# Mutating a minibinder against a cyanovirin-N domain-containing protein

The target is a cyanovirin-N domain-containing protein from Pseudomonadota.

Target sequence: MKNFFLTAAFVCAAGGAYAAPSTFQQTCSNIEFAYLGSDAGVAATCLTAAGAPNQTSIVVPGISNENGTLTRSGGASSFQKSCGNIDIQITGTAGVFLTALCRDGNGNSQSTSIEIEGLGNNDGNLAF

Starting binder: QSFNLDEEKIEKMLESLKTVPASERPRAGRLMNRLLYNLDFFIDLEKDEELKKKMIYYFYKSAYYMEKYGFKPKIQ

A model of the two together, with the target as the first chain:
């Protein structure tokens, strides 16, 4: 029992740079990538605490295209400027992923993905 | 890996714009704008001139149908 809790605690402590997995997919439907003006975002229909459906969207920050690979960055996302076929895939226990075809620096395009971390549903509104 | 130009699917999407229920119009607009952005992205990459012409045709047709039925294209 102690080793079991210690192992879990070490994983949490060692993951200081890790964000929590997204949870909004448990109570939201019609989950889609959306262009929100010039920004990259997620749109969905999320259940409120009272169980009513609410249409909601949120800008997804911190993602850029580096030479055809989606990578984490600071500030506003920029990948949507040089990527197309952007979609959201939900893989059960593996999490929620942005998938895209992104231009590299060689005139080609690369298939790439990155997890959307820490996105939840707060009383029918998408929130990080 | 590549955008699949499904002409039949696009034509059905365009026809459906006429009868989209009011509650679904914001989502329909977002989906149509994803189509326009993807067409623009793949037009720039496409080397097959015949396919490129079809993609350009559907880009402008889709923007036209959006405006016709009161949706706002975000890229022209």
């Amino acid at each position: 029992m102690k080793n079991f809790f210690l192992t879990a605690a070490f994983v949490c402590a060692a993951g200081g740079a890790y964000a929590a997995p997204s949870t909004f997919q448990q109570t939201c439907s019609n989950i889609e990538f959306a262009y929100l003006g010039s920004d990259a975002g997620v749109a969905a229909t999320c259940l409120t605490a009272a169980g009513a459906p609410n249409q909601t969207s949120i800008v997804v920050p911190g993602i850029s295209n580096e030479n055809g690979t989606l990578t984490r960055s600071g500030g506003a996302s920029s990948f949507q400027k040089s990527c197309g076929n952007i979609d959201i895939q939900i893989t059960g226990t593996a999490g929620v992923f942005l998938t895209a075809l992104c231009r590299d620096g060689n005139g080609n395009s690369q298939s790439t993905s990155i997890e959307i971390e820490g996105l939840g549903n707060n009383d029918g509104n998408l929130a990080f | 890996q590549s955008f699949n130009l499904d002409e039949e699917k696009i034509e059905k999407m365009l026809e459906s714009l006429k009868t989209v229920p009011a509650s679904e119009r914001p989502r329909a607009g977002r989906l149509m704008n994803r189509l326009l952005y993807n067409l623009d992205f793949f037009i720039d990459l496409e080397k097959d001139e015949e396919l490129k012409k079809k993609m350009i045709y559907y880009f402008y047709k889709s923007a036209y149908y959006m405006e016709k039925y009161g949706f706002k294209p975000k890229i022209q």

All structures and outcomes here are computed predictions, and none has been checked by experiment.

## The interface from target Glu32 to Arg103, and the scaffold behind it

Candidate 1. Binder Arg27, in helix 2, lies against target Glu32 and forms a salt bridge with it. How would you characterise the impact of R27K on the bound state?

Result: The bound state is predicted to be destabilised, so the starting design remains the running best. Lys27 makes no lasting contact, while binder Arg30 pairs with Glu32. Positive charge alone seems insufficient here, perhaps because lysine lacks arginine's reach and broad hydrogen-bonding tip.

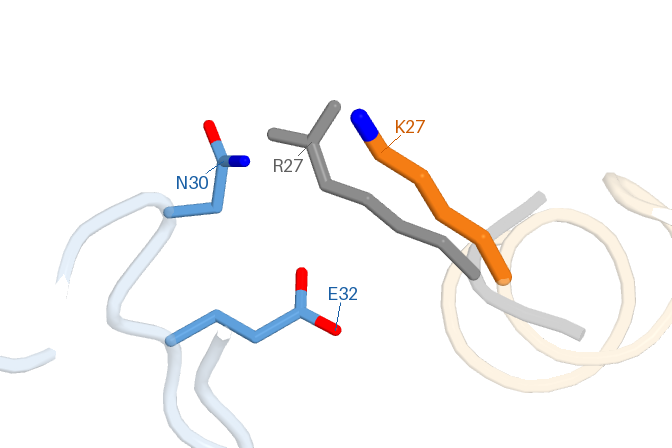
R27K beside target Asn30 and Glu32, with the old side chain gray, the new one orange and target residues blue. The close-ups each come from a single predicted structure, whose polar contacts are dashed; the discussion ignores those that don't recur across predictions.

Candidate 2. Binder Ser16, in helix 1, and Glu67, in helix 3, have no regular contact with the target. What is the expected affinity change for the S16A and E67K variant?

Result: A predicted decrease, and both mutations are dropped. Neither new residue engages the target, so the contacts do not explain the loss.

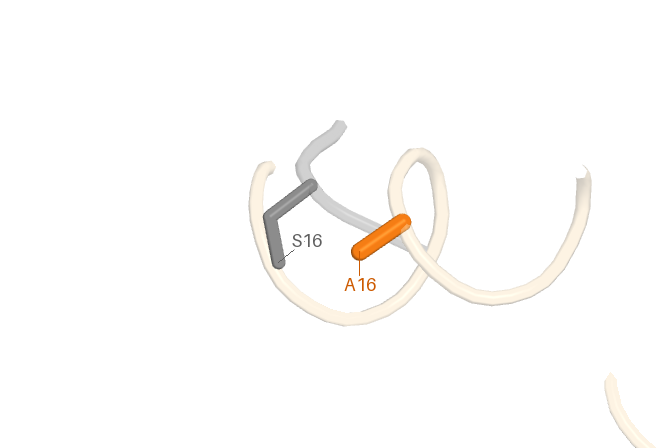
S16A, with no target residue near enough to draw.

Candidate 3. Binder Arg27 forms a salt bridge with target Glu32, and binder Asp44, further along helix 2, forms one with target Arg103. If you tried R27V with D44E, what outcome for binding would you anticipate?

Result: A decline is predicted, and neither is kept. Glu44 preserves its salt bridge, but Val27 loses hold of Glu32, which pairs with binder Arg30 and Arg34. The short, uncharged valine is the likelier cause, though the two effects are not separated.

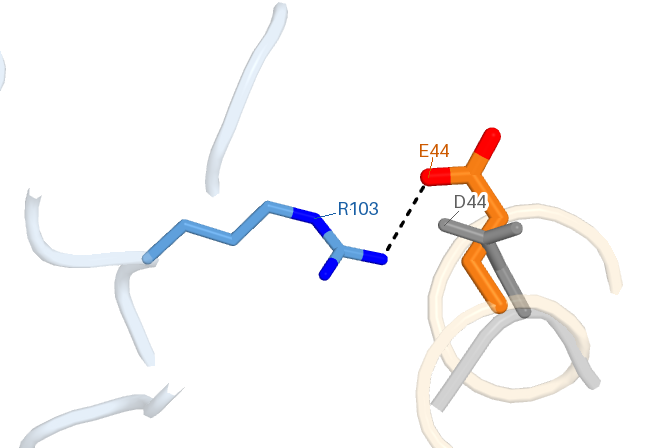
D44E beside target Arg103.

Candidate 4. Binder Gln1 grazes target Leu101 and Ser111, while binder Asn38, in helix 2, hydrogen-bonds to the backbone of target Asn85. How would you describe the impact of Q1S with N38H on binding?

Result: Strongly negative, by prediction, and the running best stands. The variant cannot be placed reliably on the target. A backbone hydrogen bond demands precise geometry, which a bulkier histidine may not supply, although Q1S could contribute.

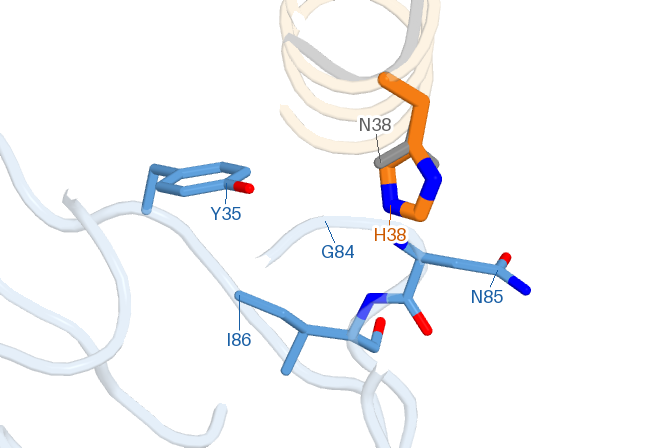
N38H laid onto the earlier design's pose, with target Tyr35, Gly84, Asn85 and Ile86.

## Around target Glu32, Tyr35 and Gln55

Candidate 5. Binder Leu31, in helix 2, only brushes target Glu32. What does L31I do to the bound state?

Result: The modelled bound state is essentially unaltered, and Leu31 stays. Ile31 is just as marginal, as might be expected of another hydrocarbon beside an acid. Binder Arg30 and Arg34 gain salt bridges to Glu32, with no evident overall benefit.

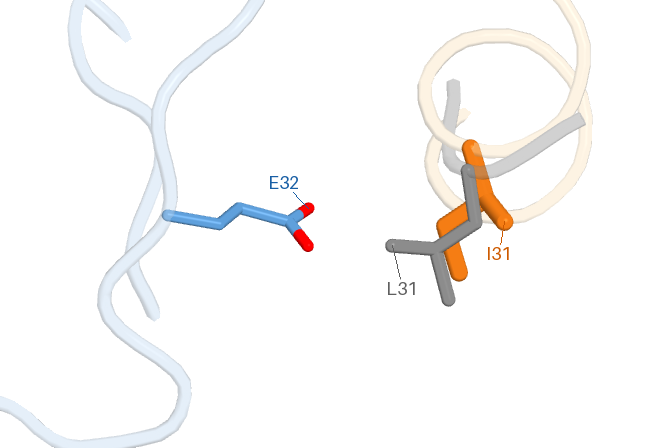
L31I beside target Glu32.

Candidate 6. Binder Pro26, early in helix 2, makes faint contact with target Gln55. What affinity change would you expect from P26G?

Result: None to speak of is predicted, and the mutation is not kept. Gly26 has no consistent partner, and binder Arg30 pairs with target Glu32. The proline's contact probably contributes little.

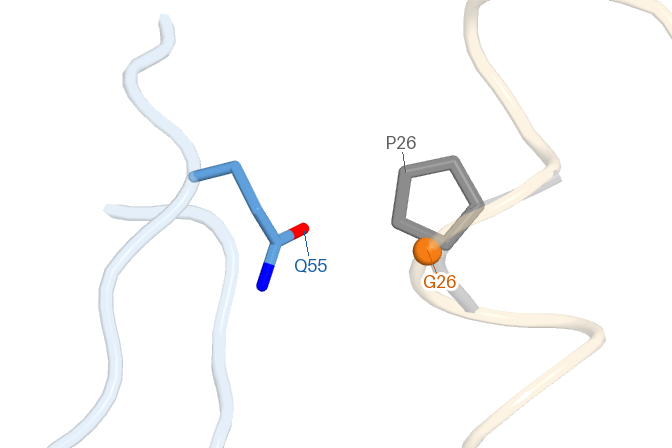
P26G beside target Gln55.

Candidate 7. In helix 2, binder Ser23 skims target Gln55, while binder Arg34 rests on target Tyr35 and forms a salt bridge with target Asp87. What would you anticipate from S23Q with R34H?

Result: Essentially no change in predicted binding, so the running best stays. His34 still rests on Tyr35 and trades the salt bridge for a hydrogen bond to the backbone of target Ile86. The backbone of Gln23 hydrogen-bonds to Gln55. These gains may offset the lost charge pair.

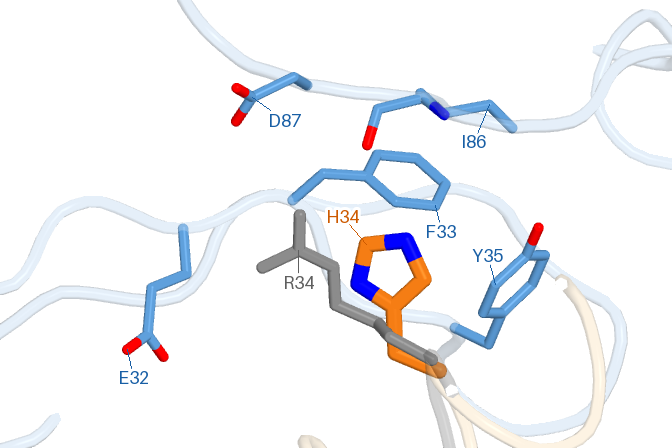
R34H among target Glu32, Phe33, Tyr35, Ile86 and Asp87.

Candidate 8. Binder Arg27 pairs with target Glu32, and binder Tyr37, also in helix 2, leans on target Tyr35. How would you describe the effect of R27N with Y37M on binding?

Result: The predicted effect is negative, and both are discarded. Met37 still meets Tyr35, but Asn27 only grazes target Gln55, leaving Glu32 to binder Arg30 and Arg34. Losing Arg27 again looks costly, though methionine may share the blame.

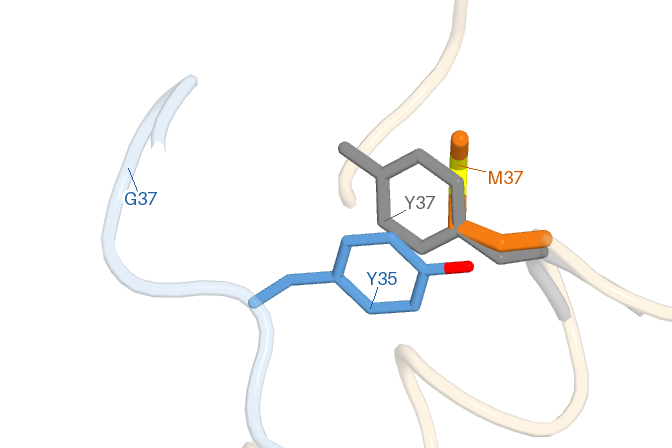
Y37M beside target Tyr35 and Gly37.

## The target's Leu101 and Arg103 patch

Candidate 9. Binder Phe41, in helix 2, sits against target Cys83, Gly84, Leu101 and Arg103. Binder Ser23 skims target Gln55, and binder Arg27 pairs with target Glu32. How would you characterise the bound state after S23T, R27N and F41Q?

Result: It is predicted to be greatly destabilised, and nothing is carried forward. No dependable bound arrangement emerges. Polar glutamine is plausibly a poor substitute for a broad nonpolar ring, but Arg27 is lost at the same time.

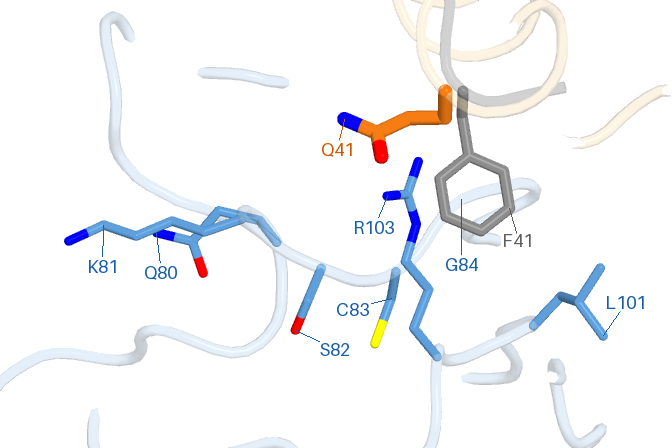
F41Q laid onto the earlier design's pose, with target Gln80, Lys81, Ser82, Cys83, Gly84, Leu101 and Arg103.

Candidate 10. Binder Phe42 presses against target Asn85 and Leu101, while binder Pro26 brushes target Gln55. What is the expected affinity change for P26D with F42M?

Result: A computed decrease, leaving the running best in place. Met42 keeps only Leu101, Asp26 finds no stable partner, and binder Arg30 loses contact with target Ala43. Flexible methionine may cover this patch less well than a ring, though P26D could also matter.

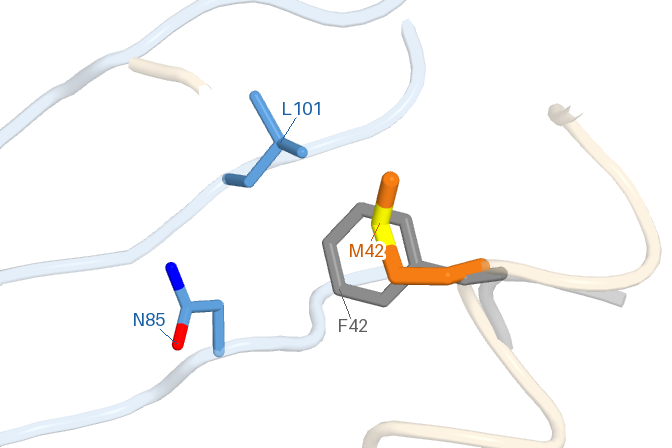
F42M beside target Asn85 and Leu101.

Candidate 11. Binder Asp44 forms a salt bridge with target Arg103, and binder Gln1 lightly touches target Leu101 and Ser111. If you tried Q1M with D44Y, what would you anticipate for binding?

Result: A large predicted decline, so both are dropped. Met1 settles against Leu101 and Tyr44 against Arg103, but the salt bridge disappears and the binder shifts on the target. Added packing seems unable to replace the charge pair, although neither mutation is tested alone.

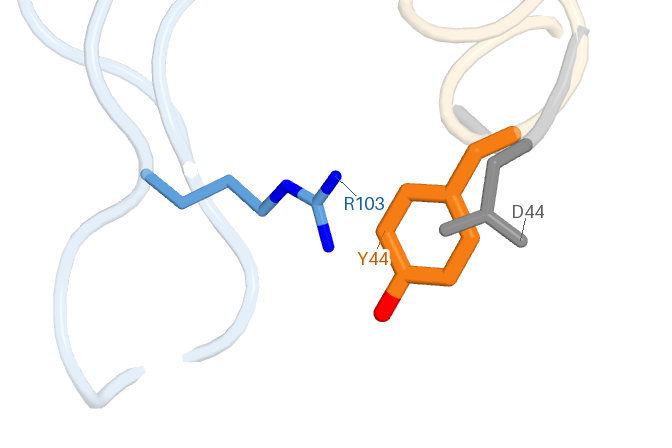
D44Y beside target Arg103.

## Along the target strand from Glu32 to Tyr35

Candidate 12. Binder Arg34 contacts target Tyr35 and Asp87, binder Phe41 covers target Cys83, Gly84, Leu101 and Arg103, and binder Pro26 grazes target Gln55. How would you describe the impact of P26H, R34W and F41D on binding?

Result: Strongly negative in the prediction, and all are rejected. The binder's placement becomes uncertain. Aspartate would put a charge where a nonpolar ring sat, and tryptophan may crowd the strand, so either could be responsible.

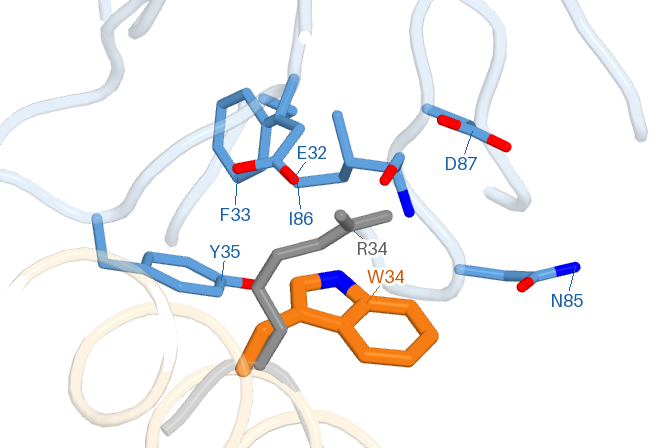
R34W laid onto the earlier design's pose, with target Glu32, Phe33, Tyr35, Asn85, Ile86 and Asp87.

Candidate 13. Binder Leu31 just reaches target Glu32, while binder Arg34 contacts target Tyr35 and Asp87. How do L31V and R34W affect the bound state?

Result: It is predicted to be greatly destabilised, and the starting design is still the running best. Again there is no trustworthy complex to inspect. Since isoleucine at binder position 31 and histidine at 34 are tolerated, tryptophan's bulk is the likelier problem.

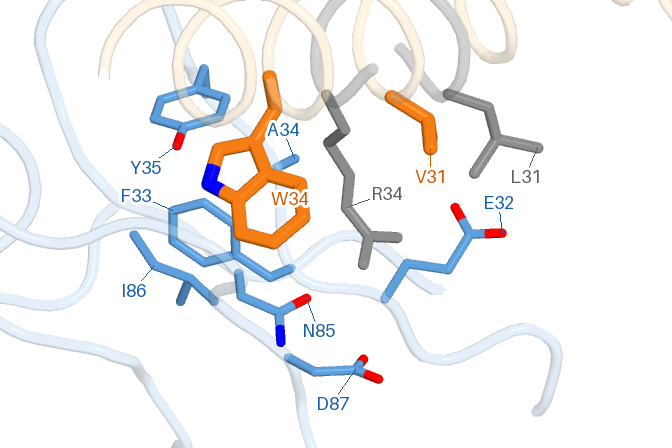
R34W and L31V laid onto the earlier design's pose, with target Glu32, Phe33, Ala34, Tyr35, Asn85, Ile86 and Asp87.

Candidate 14. Binder Leu31 brushes target Glu32, and binder Met55, in helix 3, has no regular target contact. What is the expected affinity change for L31R with M55L?

Result: A predicted increase, and this variant becomes the running best. Arg31 itself still only brushes Glu32, and Leu55 stays out of the interface. Binder Arg34, however, gains packing and a salt bridge with Glu32, plus a hydrogen bond to the backbone of target Phe33. Extra positive charge near the acid may help, or Leu55 may adjust how the helices sit together.

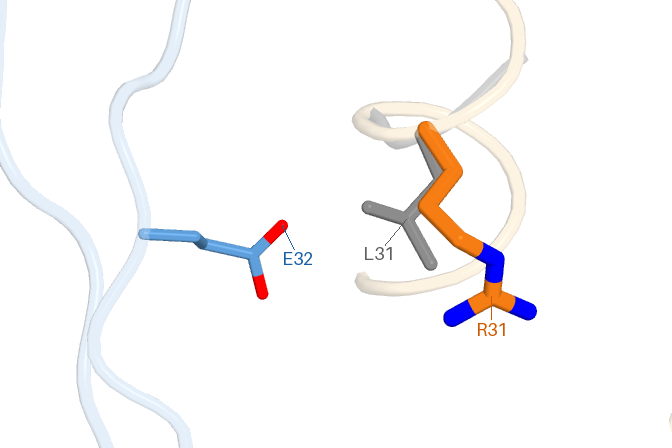
L31R beside target Glu32.

Candidate 15. Binder Arg30, in helix 2, lies against target Ala43. If you tried R30I in the running best, what outcome for binding would you anticipate?

Result: A predicted improvement, and R30I is carried forward. Ile30 rests on target Ala34, while binder Arg27 takes over Ala43 and hydrogen-bonds to target Thr45 and the backbone of target Asn30. Binder Ser23 loses a backbone hydrogen bond to target Gln55, and binder Arg34 its packing against target Glu32. A compact hydrophobic residue probably suits this alanine surface and leaves room for Arg27.

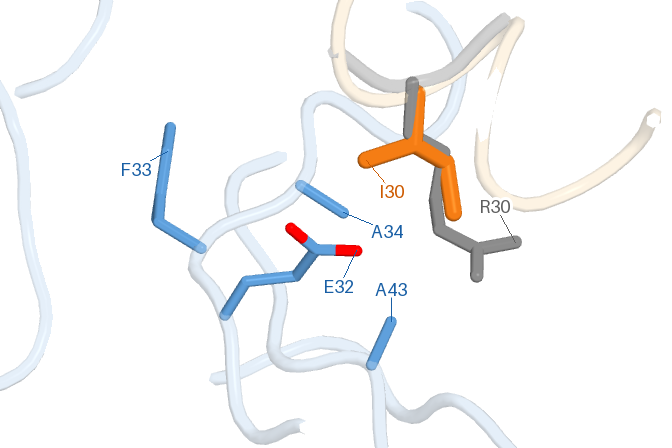
R30I among target Glu32, Phe33, Ala34 and Ala43.

Candidate 16. Binder Tyr37 leans on target Tyr35, while the binder's loop residues Lys72 and Lys74 have no consistent target partners. How would you describe the impact of Y37H, K72P and K74S on binding?

Result: Positive, according to the prediction, and all three join the running best. His37 keeps the Tyr35 contact, and Ser74 meets target Gly37. Binder Arg34 regains a salt bridge with target Asp87 and gives up its hydrogen bond to target Phe33. Proline may stiffen the loop and serine may let it approach, but no single mutation can be credited.

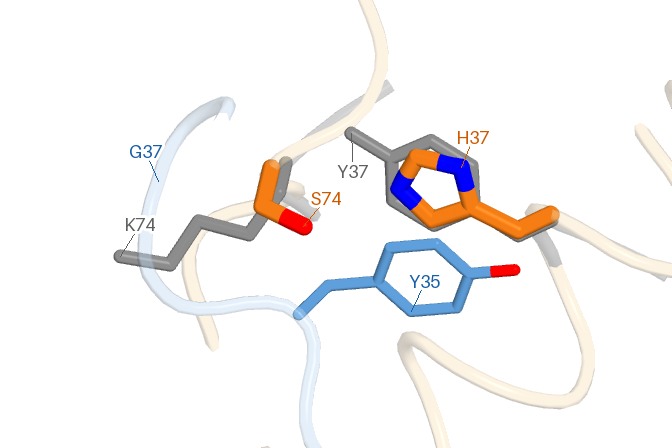
Y37H and K74S beside target Tyr35 and Gly37.

## Around target Asn30, Ala43 and Gln55

Candidate 17. Binder Arg27 now lies against target Asn30 and Ala43, pairs with target Glu32, and hydrogen-bonds to target Gln55 and the Asn30 backbone. Binder His37 rests on target Tyr35. How would you characterise the impact of R27K with H37F on the bound state?

Result: The modelled bound state is destabilised, and neither is kept. Phe37 retains Tyr35, but Lys27 merely grazes target Asn30, Thr45 and Gln55, and binder Arg31 loses packing against Glu32. As in candidate 1, lysine seems unable to reproduce arginine's contacts, though H37F may contribute.

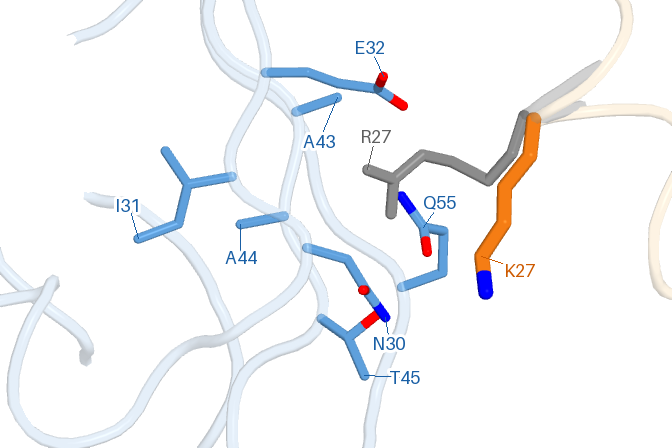
R27K among target Asn30, Ile31, Glu32, Ala43, Ala44, Thr45 and Gln55.

Candidate 18. Binder Arg27 holds that same network around target Glu32, binder His37 meets target Tyr35, and binder Leu45, in helix 2, skims target Ser109. What affinity change would you expect from R27E, H37I and L45N?

Result: A large predicted decrease, and the running best is unchanged. The variant has no reliable position on the target. Repulsion between Glu27 and target Glu32 is a plausible cause, but the other mutations cannot be cleared.

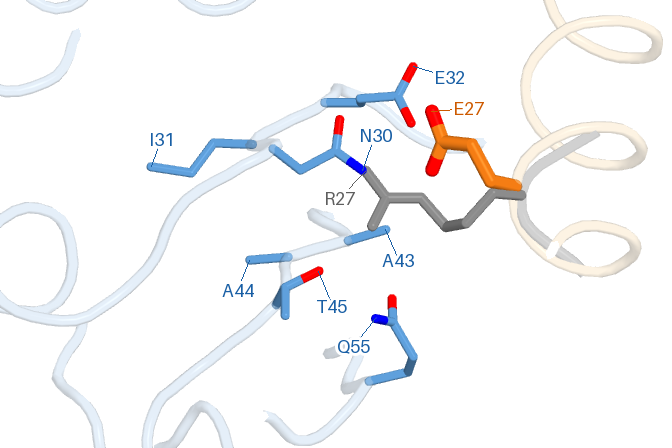
R27E laid onto the earlier design's pose, with target Asn30, Ile31, Glu32, Ala43, Ala44, Thr45 and Gln55.

## The whole interface

The overall best is candidate 16, which carries R30I, L31R, Y37H, M55L, K72P and K74S. It is predicted to bind far better than the starting design, and its interface is modelled with confidence.

Final binder: QSFNLDEEKIEKMLESLKTVPASERPRAGIRMNRLLHNLDFFIDLEKDEELKKKLIYYFYKSAYYMEKYGFPPSIQ

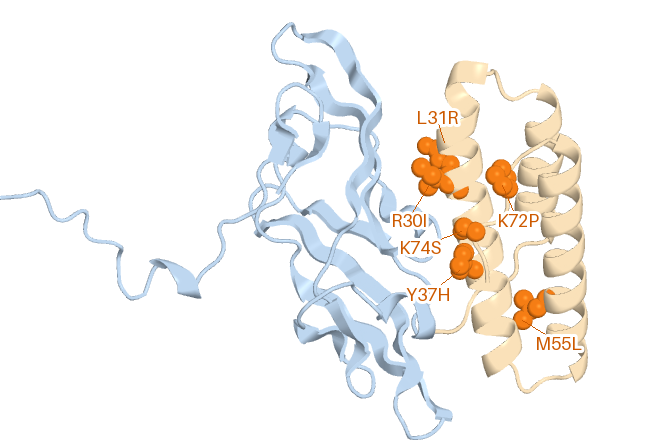
The final complex, with the target pale blue, the binder pale orange and side chains that differ from the start as orange spheres.

The predictions favor a binder whose helix 2 presents arginines around target Glu32. Binder Arg27 has the clearest support, since every candidate replacing it fares worse, even with lysine alone. In the final model, binder Arg31 also pairs with Glu32 and hydrogen-bonds to target Asn30, while binder Arg34 bridges target Glu32 and Asp87. Among these charges, binder position 30 does better with hydrophobic isoleucine, facing target Ala34.

Further along, the favored design keeps binder His37 against target Tyr35, a contact other side chains also make, and binder Asn38 hydrogen-bonded to the backbone of target Asn85. Aromatic rings at binder positions 41 and 42 cover the patch around target Leu101, and an acid at binder position 44 pairs with target Arg103. Outside the helix, the binder's small Ser74 meets target Gly37. These preferences are less certain, because they come from combined mutations.

The predictions argue against shortening or reversing the charge of binder Arg27. More tentatively, they disfavor tryptophan at binder position 34, histidine at 38, polar or charged residues at 41, methionine at 42, and giving up the acid at 44.